User: The target is phosphoribosylglycinamide formyltransferase.

Target sequence: MLKVGVLASGRGSNLQSIIDSIKAGVLKAEIKIVITDKAAAKALDRAEKYNIANSYINPKIYENKSDFEQAMIDLLEEHKVDLVVMAGFMRILSPYFVKHYRNRVMNIHPSLLPSFTGLHAQKQALDYGVKVAGCTVHFADEGMDTGPIILQATVPVMDDDTEETLSQRILEEEHRIYPKAIKLFSEGRLEVKDGKVLIINN

Starting minibinder sequence: MKTAEEILRTMSLEELERFAFALQNAFLKRLAELMGNPKAEYELKEAYSDAQDTVIEIIGEEHGKEEAKRIADKLDYRLEVALRSR

Backbone model:
């Protein structure tokens, strides 16, 4: 059974979609721990509701980022986590963390990467006037909104879309493909070769 | 000379709440100016997160944990809407 650790800073709607997929029996995995860097994060409340182990780790009590990340690593290793899933985590993971979990850190970004990186991806897409937008699940690497792409989903952009309506349409696809990507990982169907992900049959 | 934290501890709950929202407004305004520069955007977000956590902690220490959670919940919801985050 795949052991998942989740990193979150906020409400965690993608965390909920993953929980729902596990409960429905579609995703054979166990969420071992939810870690936040925010004491008030709603993701903690969500974890408690489903009897999932959870912890707040205060970044400010550590002398530096490496010590903070080591505390997260220690907790993830204590729970024997196989895959780290970022669900609205506000912090950039350093090369130290990423190397420890090379090709075992998953993130989702609300654009068709490599287009529209950063925190306003949906607004960037809308302002540019694209006709097709979407989201990307990828392994995290040392860059920002980079790393080998696992899955992408497209949505149409409507002439009367606002940032809000486009974002909601994208979010629906995020809830669909993020659990799907985790499922592929759990089945051993993701092979990373030359910076690309091949989805294999086994 | 008073530190920023010493000054914040002298403020009323209402003043602290207004300061926390003003801080978030300033962050969102600066973030919009940085659009297209993901390194700067993410660095600013981390700095804002740490600064706001300090304000929320002071509210909890001076005015109670329930007030700190109430204000943090408002700020988190507002931020999630503004950033289209989950």
């Amino acid at each position: 059974m795949l052991k998942v650790g989740v990193l979150a800073s906020g409400r965690g709607s993608n965390l909920q979609s993953i929980i729902d997929s596990i409960k429905a029996g579609v995703l054979k995995a166990e969420i071992k721990i939810v870690i936040t860097d925010k004491a008030a994060a709603k993701a903690l409340d969500r974890a408690e509701k489903y009897n999932i182990a959870n912890s707040y780790i205060n970044p400010k009590i550590y002398e530096n980022k490496s010590d903070f990340e080591q505390a997260m690593i220690d907790l993830l290793e204590e729970h024997k986590v196989d895959l780290v899933v970022m669900a609205g985590f506000m912090r950039i993971l350093s090369p130290y963390f990423v190397k420890h979990y090379r090709n075992r850190v998953m993130n989702i970004h609300p654009s068709l990467l490599p287009s529209f990186t950063g925190l306003h991806a949906q607004k960037q897409a809308l302002d540019y006037g694209v006709k097709v937008a979407g989201c990307t699940v990828h392994f995290a690497d040392e860059g920002m909104d980079t790393g080998p792409i696992i899955l992408q989903a497209t949505v149409p952009v409507m002439d009367d879309d606002t940032e809000e309506t486009l974002s909601q349409r994208i979010l629906e696809e995020e809830h669909r493909i993020y659990p799907k990507a985790i499922k592929l990982f759990s089945e051993g169907r993701l092979e990373v070769k030359d910076g690309k992900v091949l989805i294999i049959n086994n | 000379m008073k530190t920023a934290e010493e000054i914040l501890r002298t403020m009323s709950l209402e003043e602290l709440e207004r300061f926390a929202f003003a801080l978030q407004n300033a962050f969102l305004k600066r973030l919009a100016e940085l659009m297209g520069n993901p390194k700067a955007e993410y660095e600013l977000k981390e700095a804002y997160s740490d600064a706001q956590d300090t304000v929320i902690e002071i509210i909890g220490e001076e005015h109670g944990k329930e007030e700190a959670k109430r204000i943090a919940d408002k700020l988190d919801y507002r931020l999630e809407v503004a950033l289209r985050s989950r």

All structures and binding outcomes here are computed predictions, not measurements.

I'm deciding whether to order the L31Y variant. Does it bind better or worse than the starting design, our baseline?

Expert: Worse; predicted binding drops sharply. Leu31, in the binder's second helix, rests against the target's Leu119 and His120. With tyrosine there, no reliable bound arrangement emerges. The larger, more polar ring may not fit a space that suits leucine.

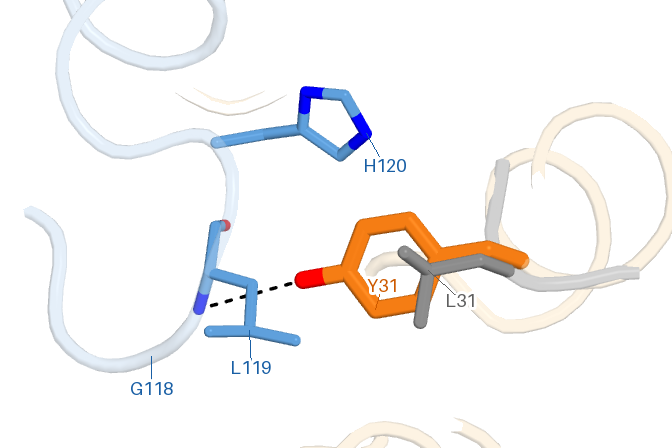
L31Y near target Gly118, Leu119 and His120, with the old side chain gray, the new one orange and target residues blue. Dashes in these pictures mark polar contacts in a single prediction; the text goes by what most predictions agree on, which may be fewer bonds.

User: Does E80R undermine what the baseline already does well?

Expert: Yes, it severely undermines predicted binding. Glu80, in the binder's fourth helix, forms a salt bridge with target Arg11 and hydrogen-bonds to its backbone. The variant cannot be placed with confidence, plausibly because the replacement sets one positive charge against another.

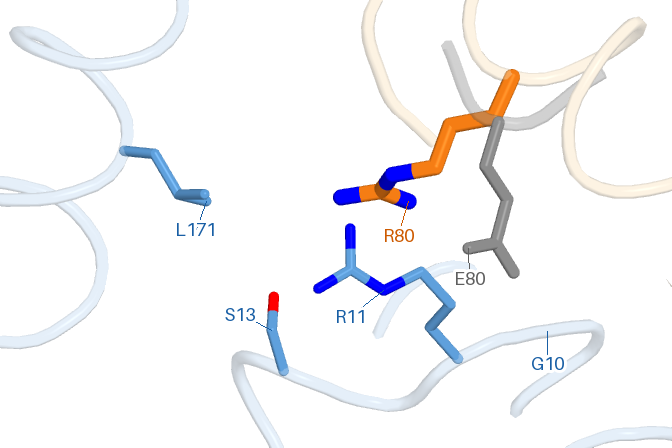
E80R with target Gly10, Arg11, Ser13 and Leu171.

User: What would you anticipate from K39R?

Expert: Essentially no change in predicted binding. At this position in the binder's third helix, lysine and arginine both lie against target Met144, so one long, positive side chain seems to stand in for the other. Binder Arg86 also picks up contact with target Glu174, but the baseline keeps Lys39.

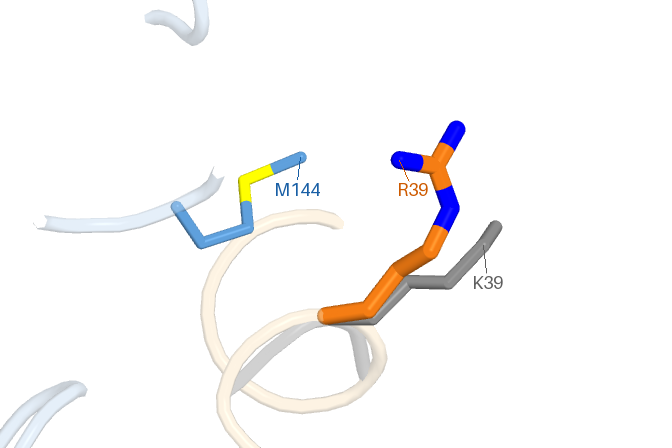
K39R beside target Met144.

User: Does E46L leave binding unchanged?

Expert: No, computed binding goes down steeply. Glu46, in the binder's third helix, pairs with target Lys65 and lies against target Arg91. Leucine gives no dependable model of the complex, probably because it puts an uncharged, oily group beside those positive residues.

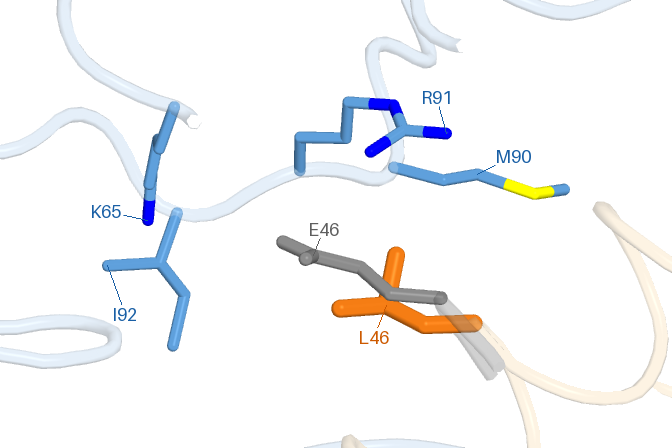
E46L with target Lys65, Met90, Arg91 and Ile92.

User: Does the K69S variant outperform the baseline?

Expert: No, they are predicted to perform alike. Lys69, in the binder's fourth helix, forms a salt bridge with target Asp45, whereas serine hydrogen-bonds to target Lys42. Nearby, binder Asp73 switches its salt bridge from target Lys42 to Arg11, and binder Glu80 loses its own to that arginine. These exchanges may roughly cancel, and Lys69 stays.

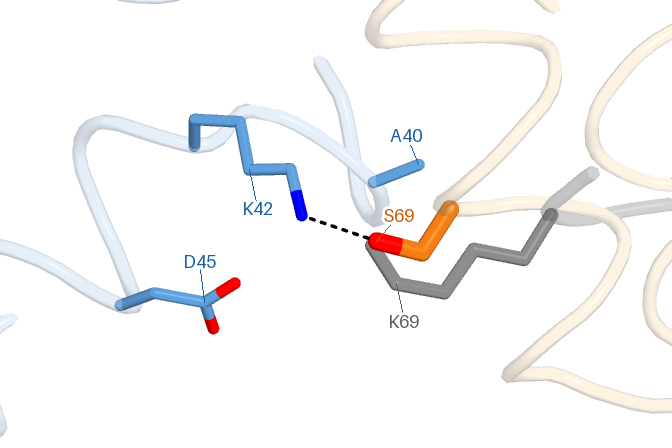
K69S with target Ala40, Lys42 and Asp45.

User: Give me a call on E41L: keep, cut, or indifferent?

Expert: Cut; modelled binding worsens greatly. Glu41, in the binder's third helix, touches target Leu119 and hydrogen-bonds to its backbone. A leucine side chain cannot make that bond, which may be why the variant finds no convincing position on the target despite having a hydrophobic neighbor available.

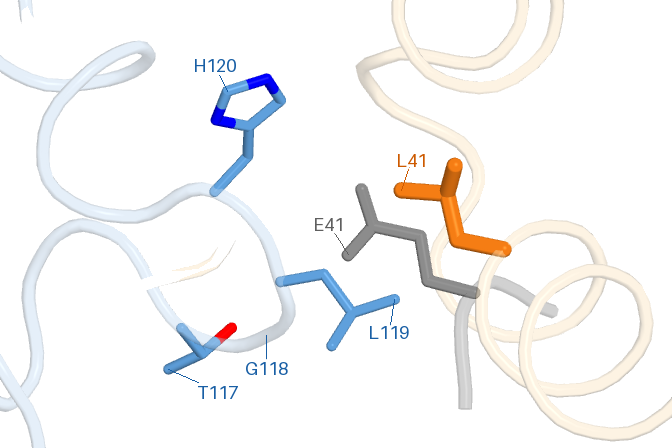
E41L with target Thr117, Gly118, Leu119 and His120.

User: I'm considering ordering D53Y. Does it bind better or worse than the baseline?

Expert: Neither; the prediction is about the same. Asp53, in the binder's third helix, forms a salt bridge with target Lys38. Tyrosine gives up that pairing but spreads across the target's Lys38, Tyr56, Asn58 and Lys60, hydrogen-bonding to Tyr56. Among other shifts, target Lys60 loses a hydrogen bond with binder Thr54 and gains a salt bridge with binder Glu5. The wider contact brings no net benefit, so the starting design remains the baseline.

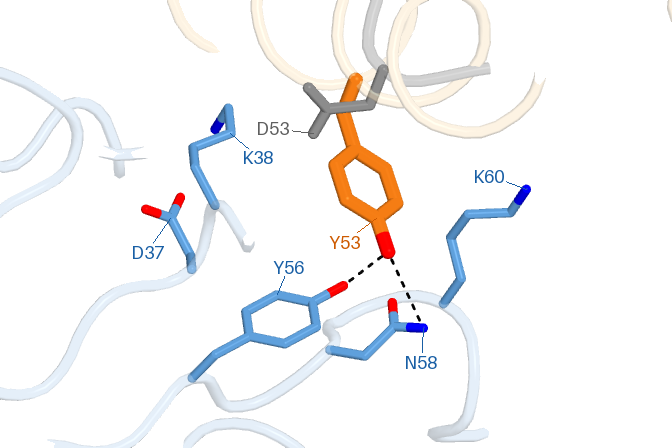
D53Y with target Lys38, Tyr56, Asn58 and Lys60.

User: Does E41Q undermine the baseline's strengths?

Expert: No, it builds on them, and predicted binding improves. Binder Gln41 keeps both the contact with target Leu119 and the hydrogen bond to its backbone, so the contacts alone don't explain the gain. A neutral amide may be easier to shield from water than a charged carboxylate, while still making the bond that leucine cannot. E41Q joins the baseline.

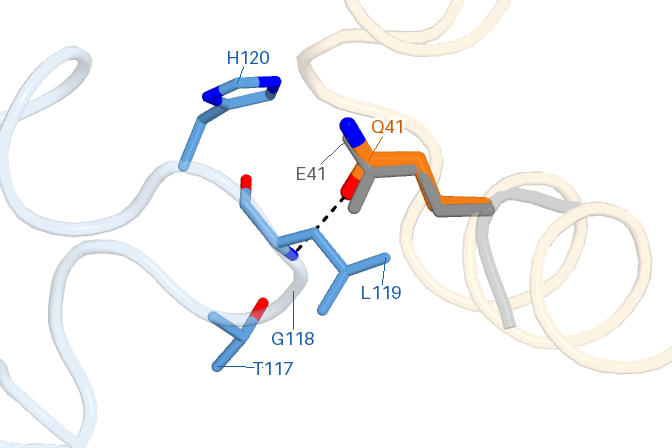
E41Q with target Thr117, Gly118, Leu119 and His120.

User: What outcome would you expect from D73G?

Expert: Essentially no change in computed binding. In the new baseline, Asp73 of the binder's fourth helix only grazes target Arg11 and Lys42, and glycine just brushes Lys42. Binder Glu57 gains a hydrogen bond to target Asn58. The aspartate seems to contribute little here, and the replacement is not carried forward.

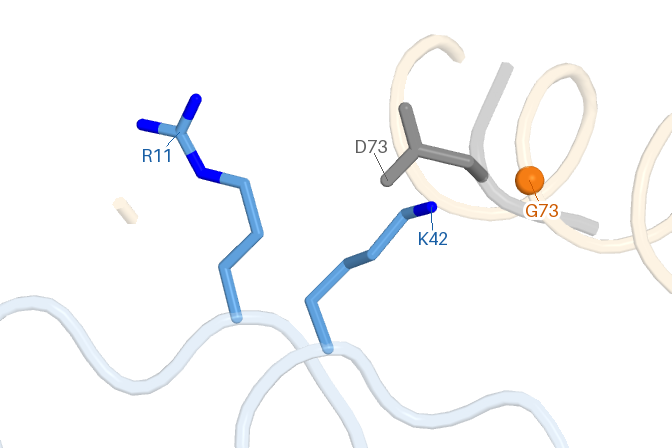
D73G near target Arg11 and Lys42.

User: Is binding unchanged by R84Q?

Expert: Yes, it is predicted to be about the same. Arg84, in the binder's terminal loop, makes only glancing contact with target Gln122, Glu163 and Ser167. Glutamine settles against Gln122 and Ser167 and hydrogen-bonds to the latter, while binder Asp53 moves its salt bridge from target Lys38 to Lys60. The closer fit gives no evident advantage, so the baseline stands.

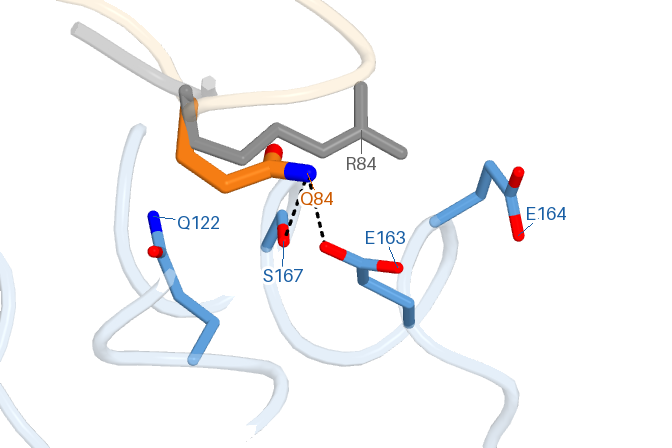
R84Q with target Gln122, Glu163, Glu164 and Ser167.

User: Does the Q41M variant outperform the baseline?

Expert: No, it is predicted to underperform by a wide margin. Methionine is close to glutamine in size but lacks the amide that bonds to the backbone of target Leu119, and no trustworthy complex results. Taken with the leucine variant, this suggests that binder position 41 needs a polar tip. Gln41 stays.

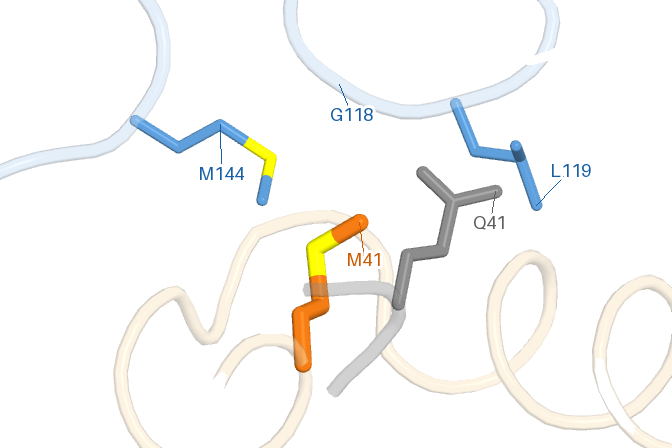
Q41M with target Gly118, Leu119 and Met144.

User: What's the call on P38K: keep, cut, or indifferent?

Expert: Cut; expected binding is far worse. Pro38, near the start of the binder's third helix, rests on target Thr117. Lysine instead reaches target Met144 and hydrogen-bonds to its backbone. Meanwhile, binder Tyr42 loses its packing against target Asp145, and target Lys38 loses its bonds to binder Ser49 and Asp53, the latter turning to target Lys60. Rigid proline may help seat the whole helix.

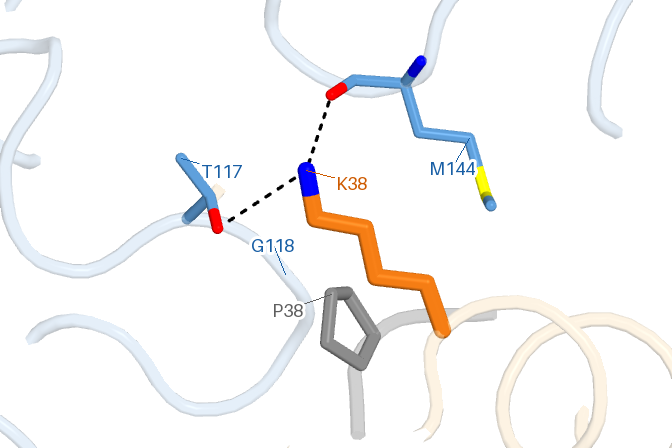
P38K with target Thr117, Gly118 and Met144.

User: If I order D53S, should I expect better or worse binding than the baseline?

Expert: Better; predicted binding improves. Binder Ser53 still touches target Lys38, though without the salt bridge. Binder Tyr48 now meets target Met90, and binder Glu57 hydrogen-bonds to target Tyr56. Since tyrosine also gives up the salt bridge without harm, the charge appears dispensable, and a small side chain may let the helix settle more favorably. D53S joins E41Q in the baseline.

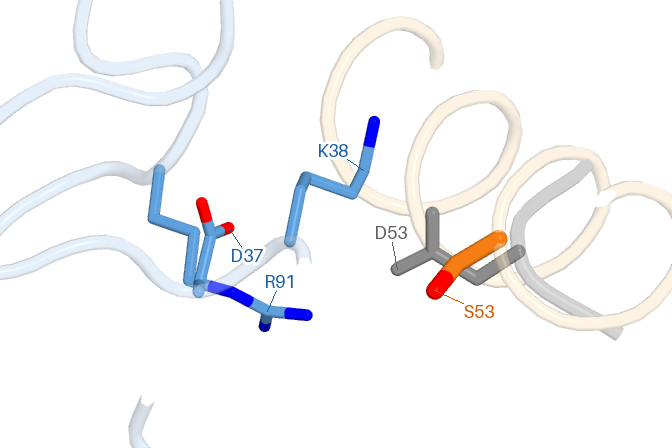
D53S with target Asp37, Lys38 and Arg91.

User: Does R84G undermine what this baseline does well?

Expert: No, it builds on it, with better modelled binding. In this baseline, binder Arg84 lies against target Gln122, Glu164 and Ser167, its backbone bonding to Gln122. Glycine only skims target Pro110 and Gln122, but its neighbors engage: binder Tyr77 hydrogen-bonds to target Glu164, while binder Val81 touches that glutamate and bonds through its backbone to target Ser167. Binder Glu46 loses a salt bridge with target Arg91. As glutamine makes no difference here, the gain may come from glycine's tiny size or flexibility. R84G is carried forward.

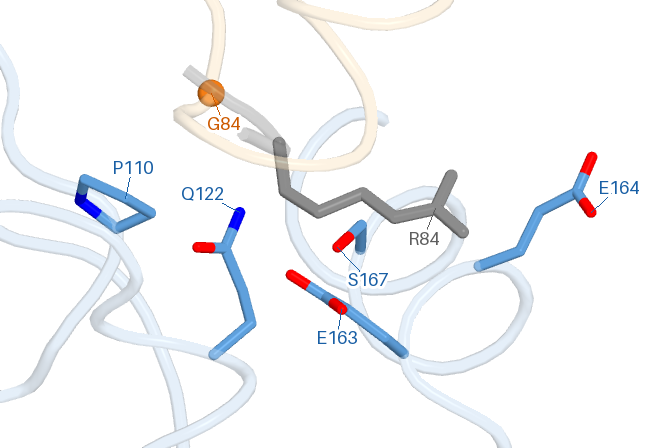
R84G with target Pro110, Gln122, Glu164 and Ser167.

User: What would you anticipate from S85V?

Expert: An improvement in predicted binding. Ser85, in the binder's terminal loop, bonds to target Asn14 through its backbone. Valine instead nestles against target Gly88 and Met90, and the backbone of binder Arg86 takes over bonding to Asn14. New hydrogen bonds also link binder Lys45 to the backbone of target Met90, and the backbone of binder Val81 to target Gln122. A compact hydrophobic group probably anchors the loop. S85V enters the baseline.

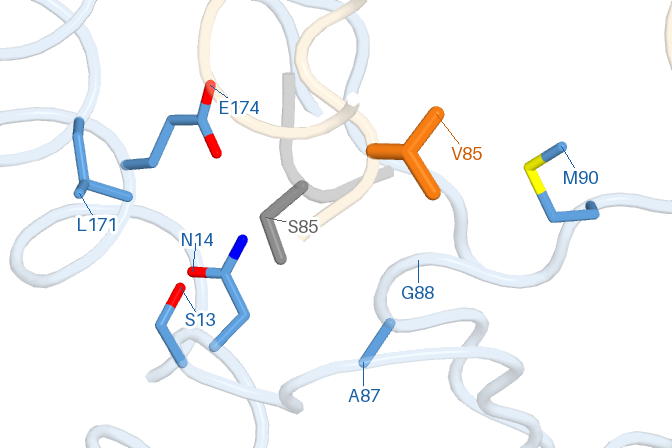
S85V with target Asn14, Ala87, Gly88 and Met90.

User: Does K39E leave binding unchanged?

Expert: No, computed binding goes down. Binder Lys39 lies against target Met144, whereas glutamate finds no lasting partner. The hydrogen bonds from binder Gln41 to target Leu119 and from binder Tyr42 to target Asp145 disappear, as does the contact of binder Pro38 with target Gly118, though binder Asp50 now touches target Lys60. Since arginine is tolerated, glutamate may be too short or be repelled by target Asp145. Lys39 stays.

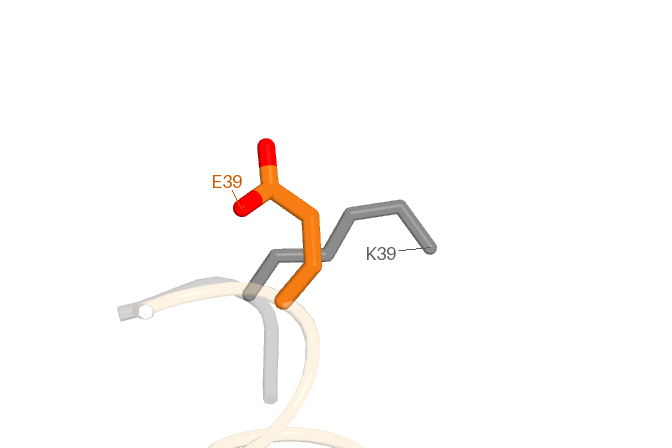
K39E with the old binder overlaid on the new pose, and no target residue near enough to draw.

User: Which design comes out best overall?

Expert: The E41Q/D53S/R84G/S85V variant, which is predicted to bind far better than the starting design and has a confidently modelled interface.

Final sequence: MKTAEEILRTMSLEELERFAFALQNAFLKRLAELMGNPKAQYELKEAYSDAQSTVIEIIGEEHGKEEAKRIADKLDYRLEVALGVR

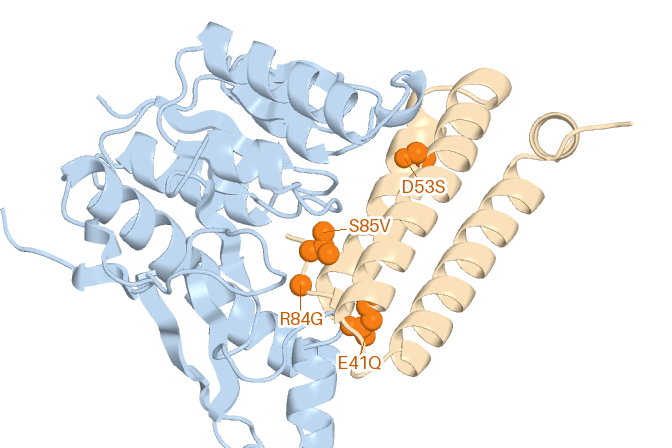
The whole final complex, with the target pale blue, the binder pale orange and the side chains that differ from the start as orange spheres.

User: What does this target want from a binder?

Expert: The predictions favor close packing around the target's Leu119 and His120, involving binder Leu31, Met35, Gln41 and Tyr42. Binder position 31 prefers leucine to tyrosine, and position 41 does best with a neutral amide that can bond to the target backbone. Proline is favored over lysine at binder position 38, and a long, positive side chain suits 39. Target Met90 offers another hydrophobic surface, met by binder Lys45, Tyr48, Leu79 and Val85. Of these, only position 85 is varied, and the roles of the rest, like those of binder Met35 and Tyr42, are inferred from contacts.

The predictions also favor acidic side chains at binder positions 46 and 80, facing target Lys65 and Arg11 respectively. Charge seems less important at binder positions 69 and 73, while small residues do best at 53 and 84, serine and glycine respectively, perhaps by letting their neighbors engage.

They disfavor hydrophobic replacements at binder positions 41 and 46 and charge reversals at 39 and 80. Extra contacts at a replaced residue do not by themselves mean better predicted binding, so weigh each replacement by what happens across the whole interface.